A binder for this site on a Helicobacter beta-lactamase faced a mixed chemical problem. It had to cover nonpolar side chains spread across several helices while accommodating the acidic and polar groups among them, which are costly to pull away from water without a new partner. Every structure and every change in binding described here came from prediction, with nothing measured.

The target sequence was: MQHLIKGNIKQALYLFNKSCESGDYAACYELGVLYSKGEKVQKDHHKSMNYYENACNGGIFSACNNLGVMFSEGTGVRQDYLRSLELYDKACHNGNADACNNLGVMFENGYVSEKRDYVQAGLYYTDACMGKSAKGCYNLGFLVFHGKGTKRDMEVGMEYFGLSCDFGFQEGCNRYKELTLKQLALSRYR

The starting minibinder, 63 residues long, was: MSAEEREAFLAYLMYRVLRQFQEDLDDDDDDDDETSARLPSLFERLEESFPDVAPDDFFFDFA

The two are predicted to dock like this:
């Protein structure tokens, strides 16, 4: 894939589009990403949306998640939390951990219900963290550390920030370090 | 930390938080049926995600 893109962009686009049309939904997904980023073609959110929708309907659940982000943020489309919810739900229940995190965020911010729902958010963040979503672990750590929707447990919350760091989210690293330094300062005579 | 030790630690942390949610919901007089119905499936997913971690050995026997 990367080799074809580096060679001749027009030929690569032709081949990917023919593959997408013939039911290679991974090719549809890659075209969606290509037009979303605009690195080798002019950025085109309408084409990106159409390719993601085709890929999502074909069972590429990363495409469902990316399309959900577009609707949640209003990127090239009218913002629509109901569409975003439907797309994230499909992706999360088919193993996309980032979509589980995104569902958690929607519940935490009250985009799904009349008010913030920290219990539902925490359950989706737990699902995301089990799937190794760095942000899912971070967001779970925040809820546990502050006792939102669950019993407050600052020590366990700290460990979720550590997991978030291990999975590549820098803010998890920052929070873990901050808390470790506070613990060291409190026990410096031990 | 080895990859095996990291996986066991992850399993322990996920088990601990799910148990805490279960305890919190059991104490709530106005339990949300939709929310509480999700816990059994999450415990099942935990077991499927960490099949090599013994049920009774979530970091309890560290040397």

The binder's first helix lay against target residues including Leu123, Met130, Leu140 and Tyr160, and its second ran past Gln120 and Asp127. All replacements were made in the binder, and residues numbered above 100 belong to the target.

Once threonine 35 was changed to alanine, binding was expected to increase relative to the starting design. Thr35, in the second helix, had rested against the target's Val119 and hydrogen-bonded to Gln120, whereas alanine only grazed these and Leu123. A smaller side chain may have let the helix settle more comfortably. This variant became the running best.

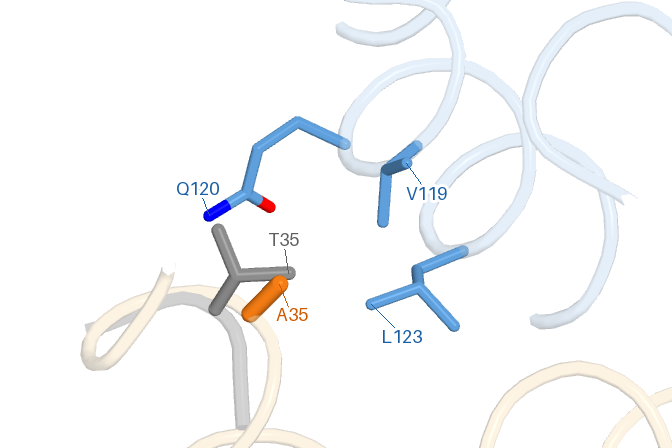
Threonine 35 to alanine near Val119, Gln120 and Leu123, with the old side chain gray, the new one orange and target residues blue. In every panel, a dashed line is a polar contact in that particular model; some don't hold up in repeat predictions, and the text doesn't count them.

With aspartate 31 to alanine and arginine 45 to lysine, predicted binding went up. Loop position 31 had no lasting target contact in either form. Lys45 preserved the second helix's salt bridge to the target's Asp127 and also leaned on Met130. Both replacements were kept, though their contributions could not be separated.

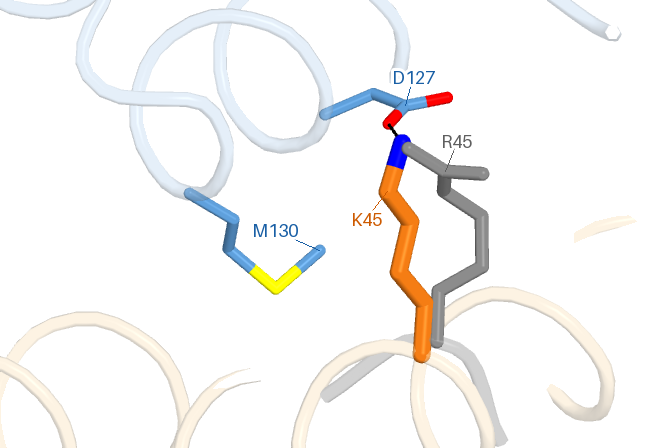
Arginine 45 to lysine beside target Asp127 and Met130.

Introducing phenylalanine 58 to leucine gave essentially no shift in modelled binding. Neither side chain engaged the target from this third-helix position, and the running best stood.

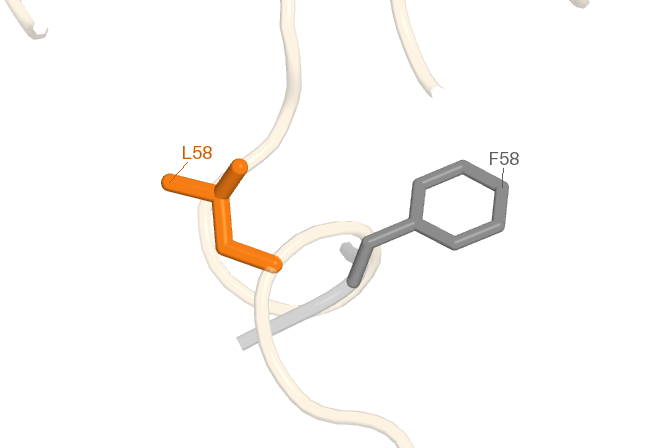
Phenylalanine 58 to leucine, with no target residue near enough to draw.

In silico, phenylalanine 9 to leucine with leucine 42 to lysine lowered affinity sharply. Phe9 had lain against the target's Glu159, and Leu42 against Leu123 and Asp127. The variant could not be placed reliably on the target and was dropped. Burying a charge beside Leu123 may have been costly, but so may losing the aromatic ring.

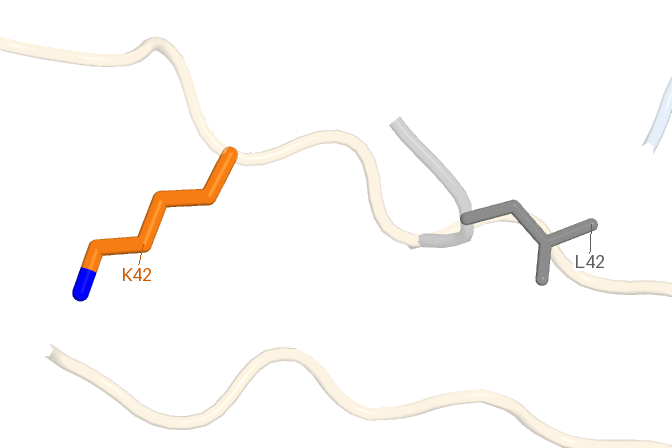
Leucine 42 to lysine, with the old binder overlaid on the new pose.

Once arginine 38 was changed to glutamate, binding was expected to fall below that of the running best. Arg38 had reached from the second helix across the target's Leu123 and Tyr124 and formed a salt bridge with Asp127. Glutamate offered only a hydrogen bond to Gln120, suggesting that a long, positive side chain better suited this acidic spot. Arginine stayed.

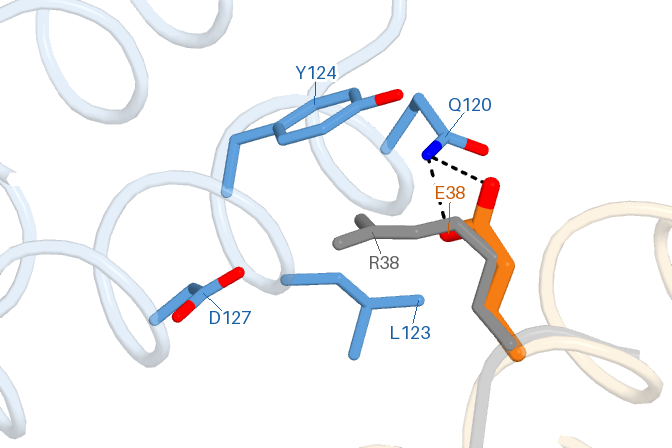
Arginine 38 to glutamate near target Gln120, Leu123, Tyr124 and Asp127.

With methionine 14 to phenylalanine, valine 17 to alanine, alanine 35 to threonine and lysine 45 to alanine, predicted binding went down steeply. On the target, Met14 had touched Cys129, Met130 and Tyr160, Val17 had met Thr126 and Leu140, and Ala35 had adjoined Gln120. Alanine could not reproduce Lys45's salt bridge, and threonine reversed an earlier gain. With no trustworthy complex, however, no single replacement could be blamed, and the set was discarded.

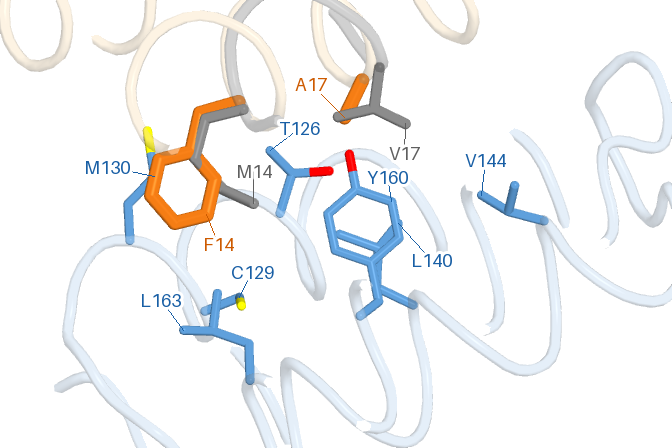
Methionine 14 to phenylalanine and valine 17 to alanine near target Thr126, Cys129, Met130, Leu140 and Tyr160.

Introducing aspartate 24 to asparagine brought a decline in computed binding. From the first helix, Asp24 had hydrogen-bonded to Thr150 and the backbone of Lys151 in a target loop. Asparagine bonded to the Gly149 backbone instead, while the binder's Phe21 gained contact with Leu140 and Gly149, and its Leu13 lost Leu163. The carboxylate probably matched the loop's donors better, and it was retained.

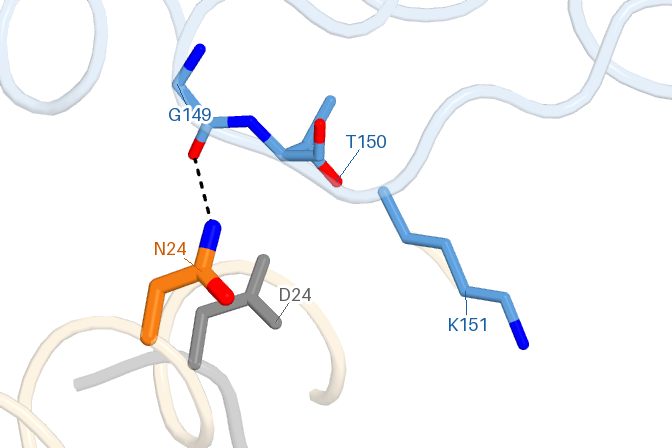
Aspartate 24 to asparagine beside target Gly149, Thr150 and Lys151.

In silico, methionine 14 to phenylalanine, leucine 39 to valine, leucine 46 to alanine and serine 49 to methionine together raised affinity. Phe14 kept methionine's partners, and Val39 sat more firmly against the target's Leu123. Ala46 largely withdrew from Met130 as Met49 reached it, which serine had not done. Elsewhere, the binder's Asp32 gained a hydrogen bond to Gln120, while Leu13 lost Leu163 and Val17 lost Thr126. The nonpolar surfaces may have fitted better overall, and all four replacements were carried forward.

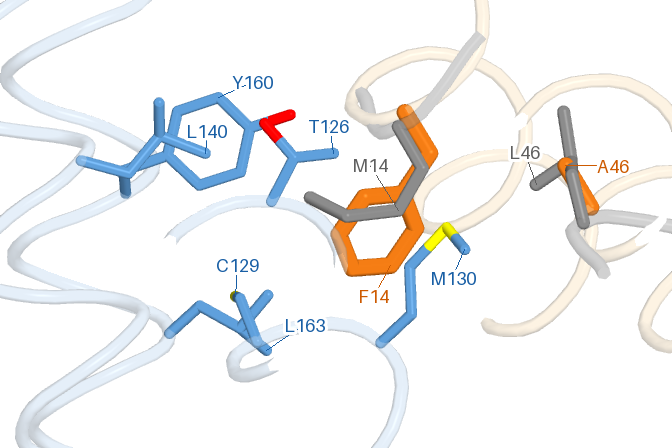
Methionine 14 to phenylalanine and leucine 46 to alanine near target Cys129, Met130 and Tyr160.

Once phenylalanine 14 to tyrosine and lysine 45 to asparagine were combined, binding was expected to decrease greatly. No dependable bound arrangement emerged, and neither was kept. Tyrosine may have pushed a hydroxyl into the largely nonpolar patch of target Cys129, Met130 and Tyr160, while short, neutral asparagine could not supply the salt bridge to Asp127.

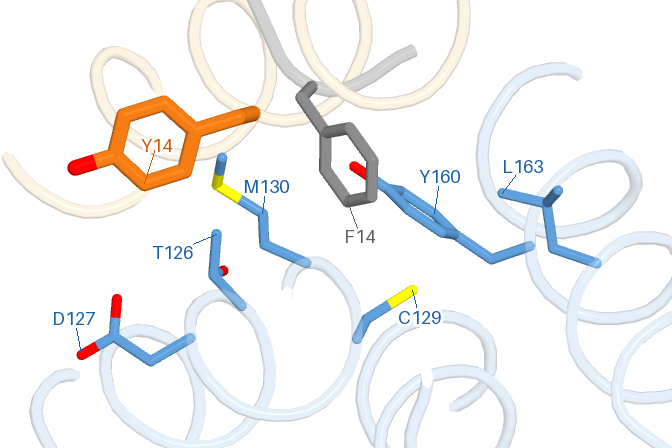
Phenylalanine 14 to tyrosine near target Cys129, Met130 and Tyr160.

With leucine 10 to valine and leucine 42 to tryptophan, modelled binding fell a long way. Leu10 had touched the target's Leu163, and Leu42 had nestled against Leu123, Asp127 and Met130. Valine may have been too short or tryptophan too bulky, but the binder's placement was too uncertain to tell. Both leucines stayed.

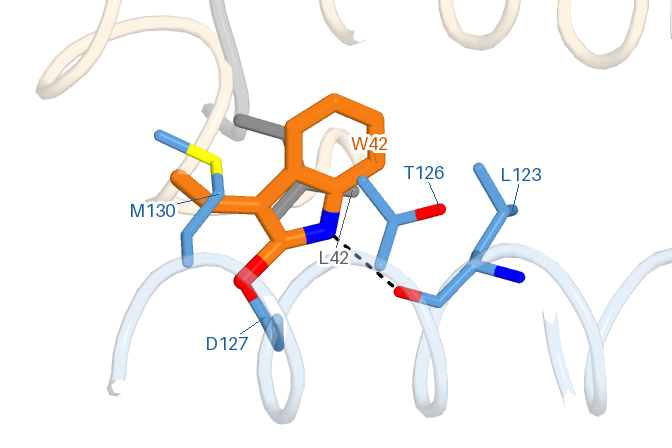
Leucine 42 to tryptophan near target Leu123, Thr126, Asp127 and Met130.

Introducing leucine 10 to isoleucine, glutamate 44 to alanine, alanine 54 to aspartate and phenylalanine 58 to leucine improved predicted binding. Of these positions only 10, in the first helix, met the target, touching Leu163 before and after. The binder's Phe14 gained a backbone hydrogen bond to Tyr160 and Leu18 reached Met130, perhaps through a small shift of that helix. The whole set entered the running best.

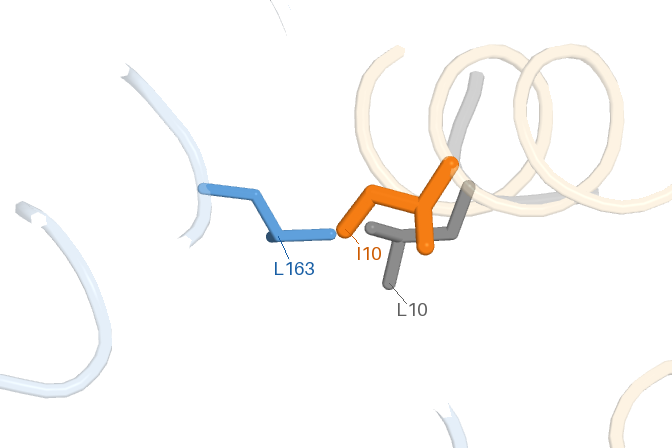
Leucine 10 to isoleucine beside target Leu163.

In silico, valine 53 to isoleucine left affinity about unchanged. This loop position made no persistent target contact with either residue, and valine remained.

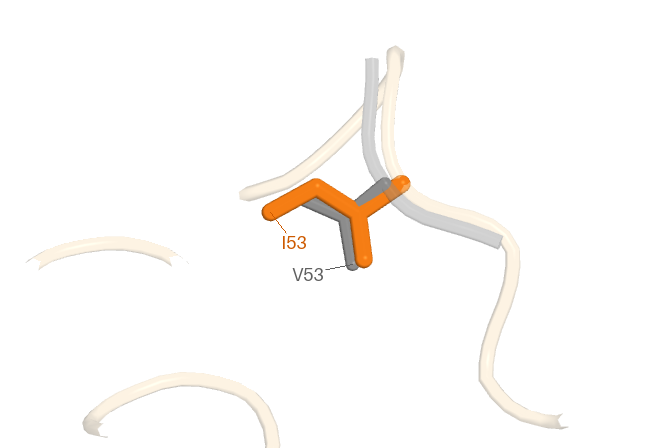
Valine 53 to isoleucine, with no target residue within drawing range.

Once aspartate 29 to proline and aspartate 61 to glutamate were made, binding was expected to increase. Neither loop position 29 nor third-helix position 61 held the target before or after, so contacts did not explain the gain. Proline might have stiffened the loop, but it was not tested alone. Both were adopted.

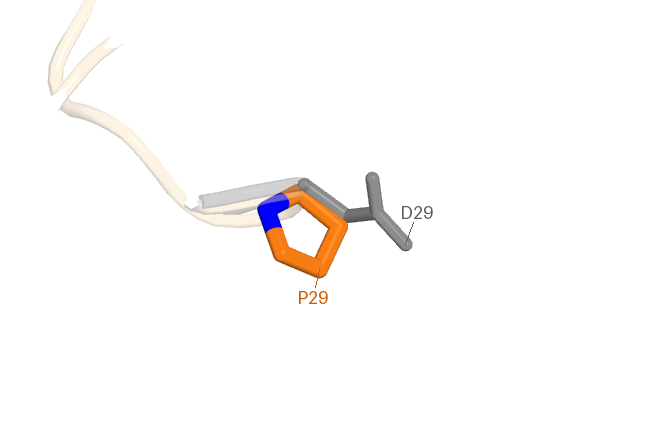
Aspartate 29 to proline, with no target residue close enough to show.

With glutamine 20 to tryptophan and leucine 42 to isoleucine, computed binding went down. Gln20 had touched the target's Lys151, and tryptophan spread further onto Asp153 and Val156. It may have displaced the binder's Arg16, which lost its salt bridge to Asp153 and its contact with Val156. Ile42 kept Leu123 but traded Asp127 for Met130, which Leu18 no longer reached. The pair was set aside.

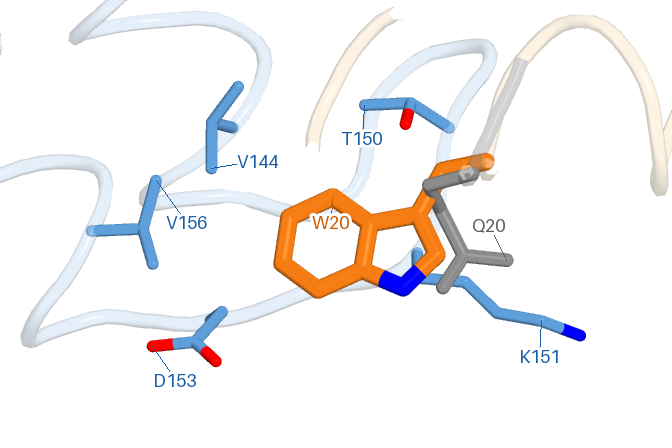
Glutamine 20 to tryptophan near target Lys151, Asp153 and Val156.

Introducing phenylalanine 14 to tryptophan weakened predicted binding. The larger ring retained the target's Cys129, Met130 and Tyr160 and added Leu163, but the backbone hydrogen bond to Tyr160 disappeared and the binder's Val17 lost Leu140. The extra bulk probably nudged the first helix out of position, and phenylalanine stayed.

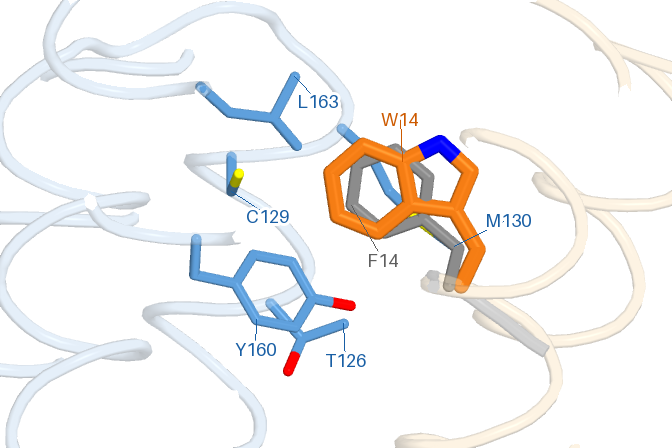
Phenylalanine 14 to tryptophan near target Cys129, Met130, Tyr160 and Leu163.

In silico, a repeat of valine 53 to isoleucine did not appreciably alter affinity. The loop residue again had no steady partner on the target, and the running best was unchanged.

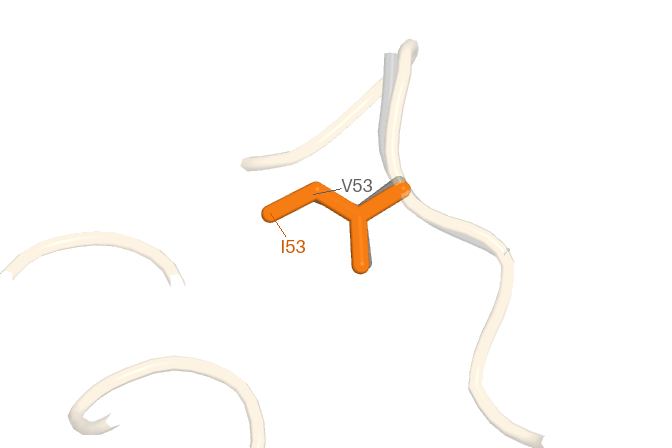
Valine 53 to isoleucine, with no target residue near enough to appear.

Once leucine 13 to isoleucine, phenylalanine 21 to valine, alanine 35 to valine and methionine 49 to leucine were combined, binding was expected to decrease greatly. Phe21 had spanned the target's Val119, Gly122, Leu123 and Thr150, whereas valine reached only Leu123. Ile13 exchanged Glu159 for Val156, and positions 35 and 49 kept their partners. The binder's Val17, Leu18 and Leu25 also lost contacts, although Ala46 gained Met130. Loss of the ring was a plausible cause, though not an isolated one, and the variant was rejected.

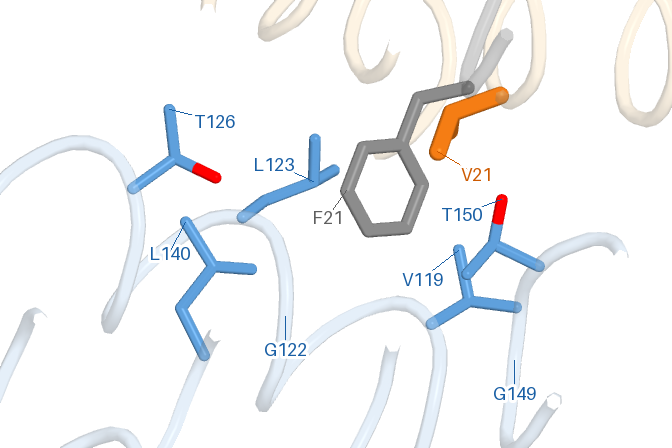
Phenylalanine 21 to valine near target Val119, Gly122, Leu123 and Thr150.

The best design overall was the variant that added Pro29 and Glu61, predicted to bind far better than the start and with a confidently modelled interface. Its sequence was: MSAEEREAFIAYLFYRVLRQFQEDLDDDPDADDEASARVPSLFAKAEEMFPDVDPDDLFFEFA

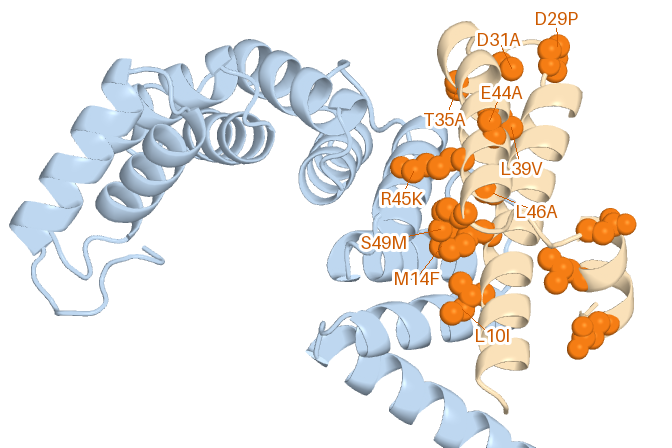
The final complex, with the target pale blue, the binder pale orange and side chains that differ from the start as orange spheres.

The predictions favored a nonpolar face on the binder's first helix, with Phe14 against the target's Cys129, Met130 and Tyr160, Phe21 across Val119 and Leu123, and aliphatic residues at 10, 13, 17 and 18. On the second helix they favored a small residue at 35, with Val39 and Leu42 covering Leu123 and Met49 covering Met130. Around this core, the preferred design paired target aspartates with positive side chains (Arg6 with Asp166, Arg16 with Asp153, and Arg38 and Lys45 with Asp127) and offered Asp24's carboxylate to the loop at Thr150.

Single replacements argued against threonine at binder position 35, glutamate at 38, asparagine at 24 and tryptophan at 14. Less directly, the predictions for combined replacements favored avoiding a hydroxyl at 14, a bulky ring at 20, a small residue at 21, a departure from leucine at 42 and loss of the positive charge at 45.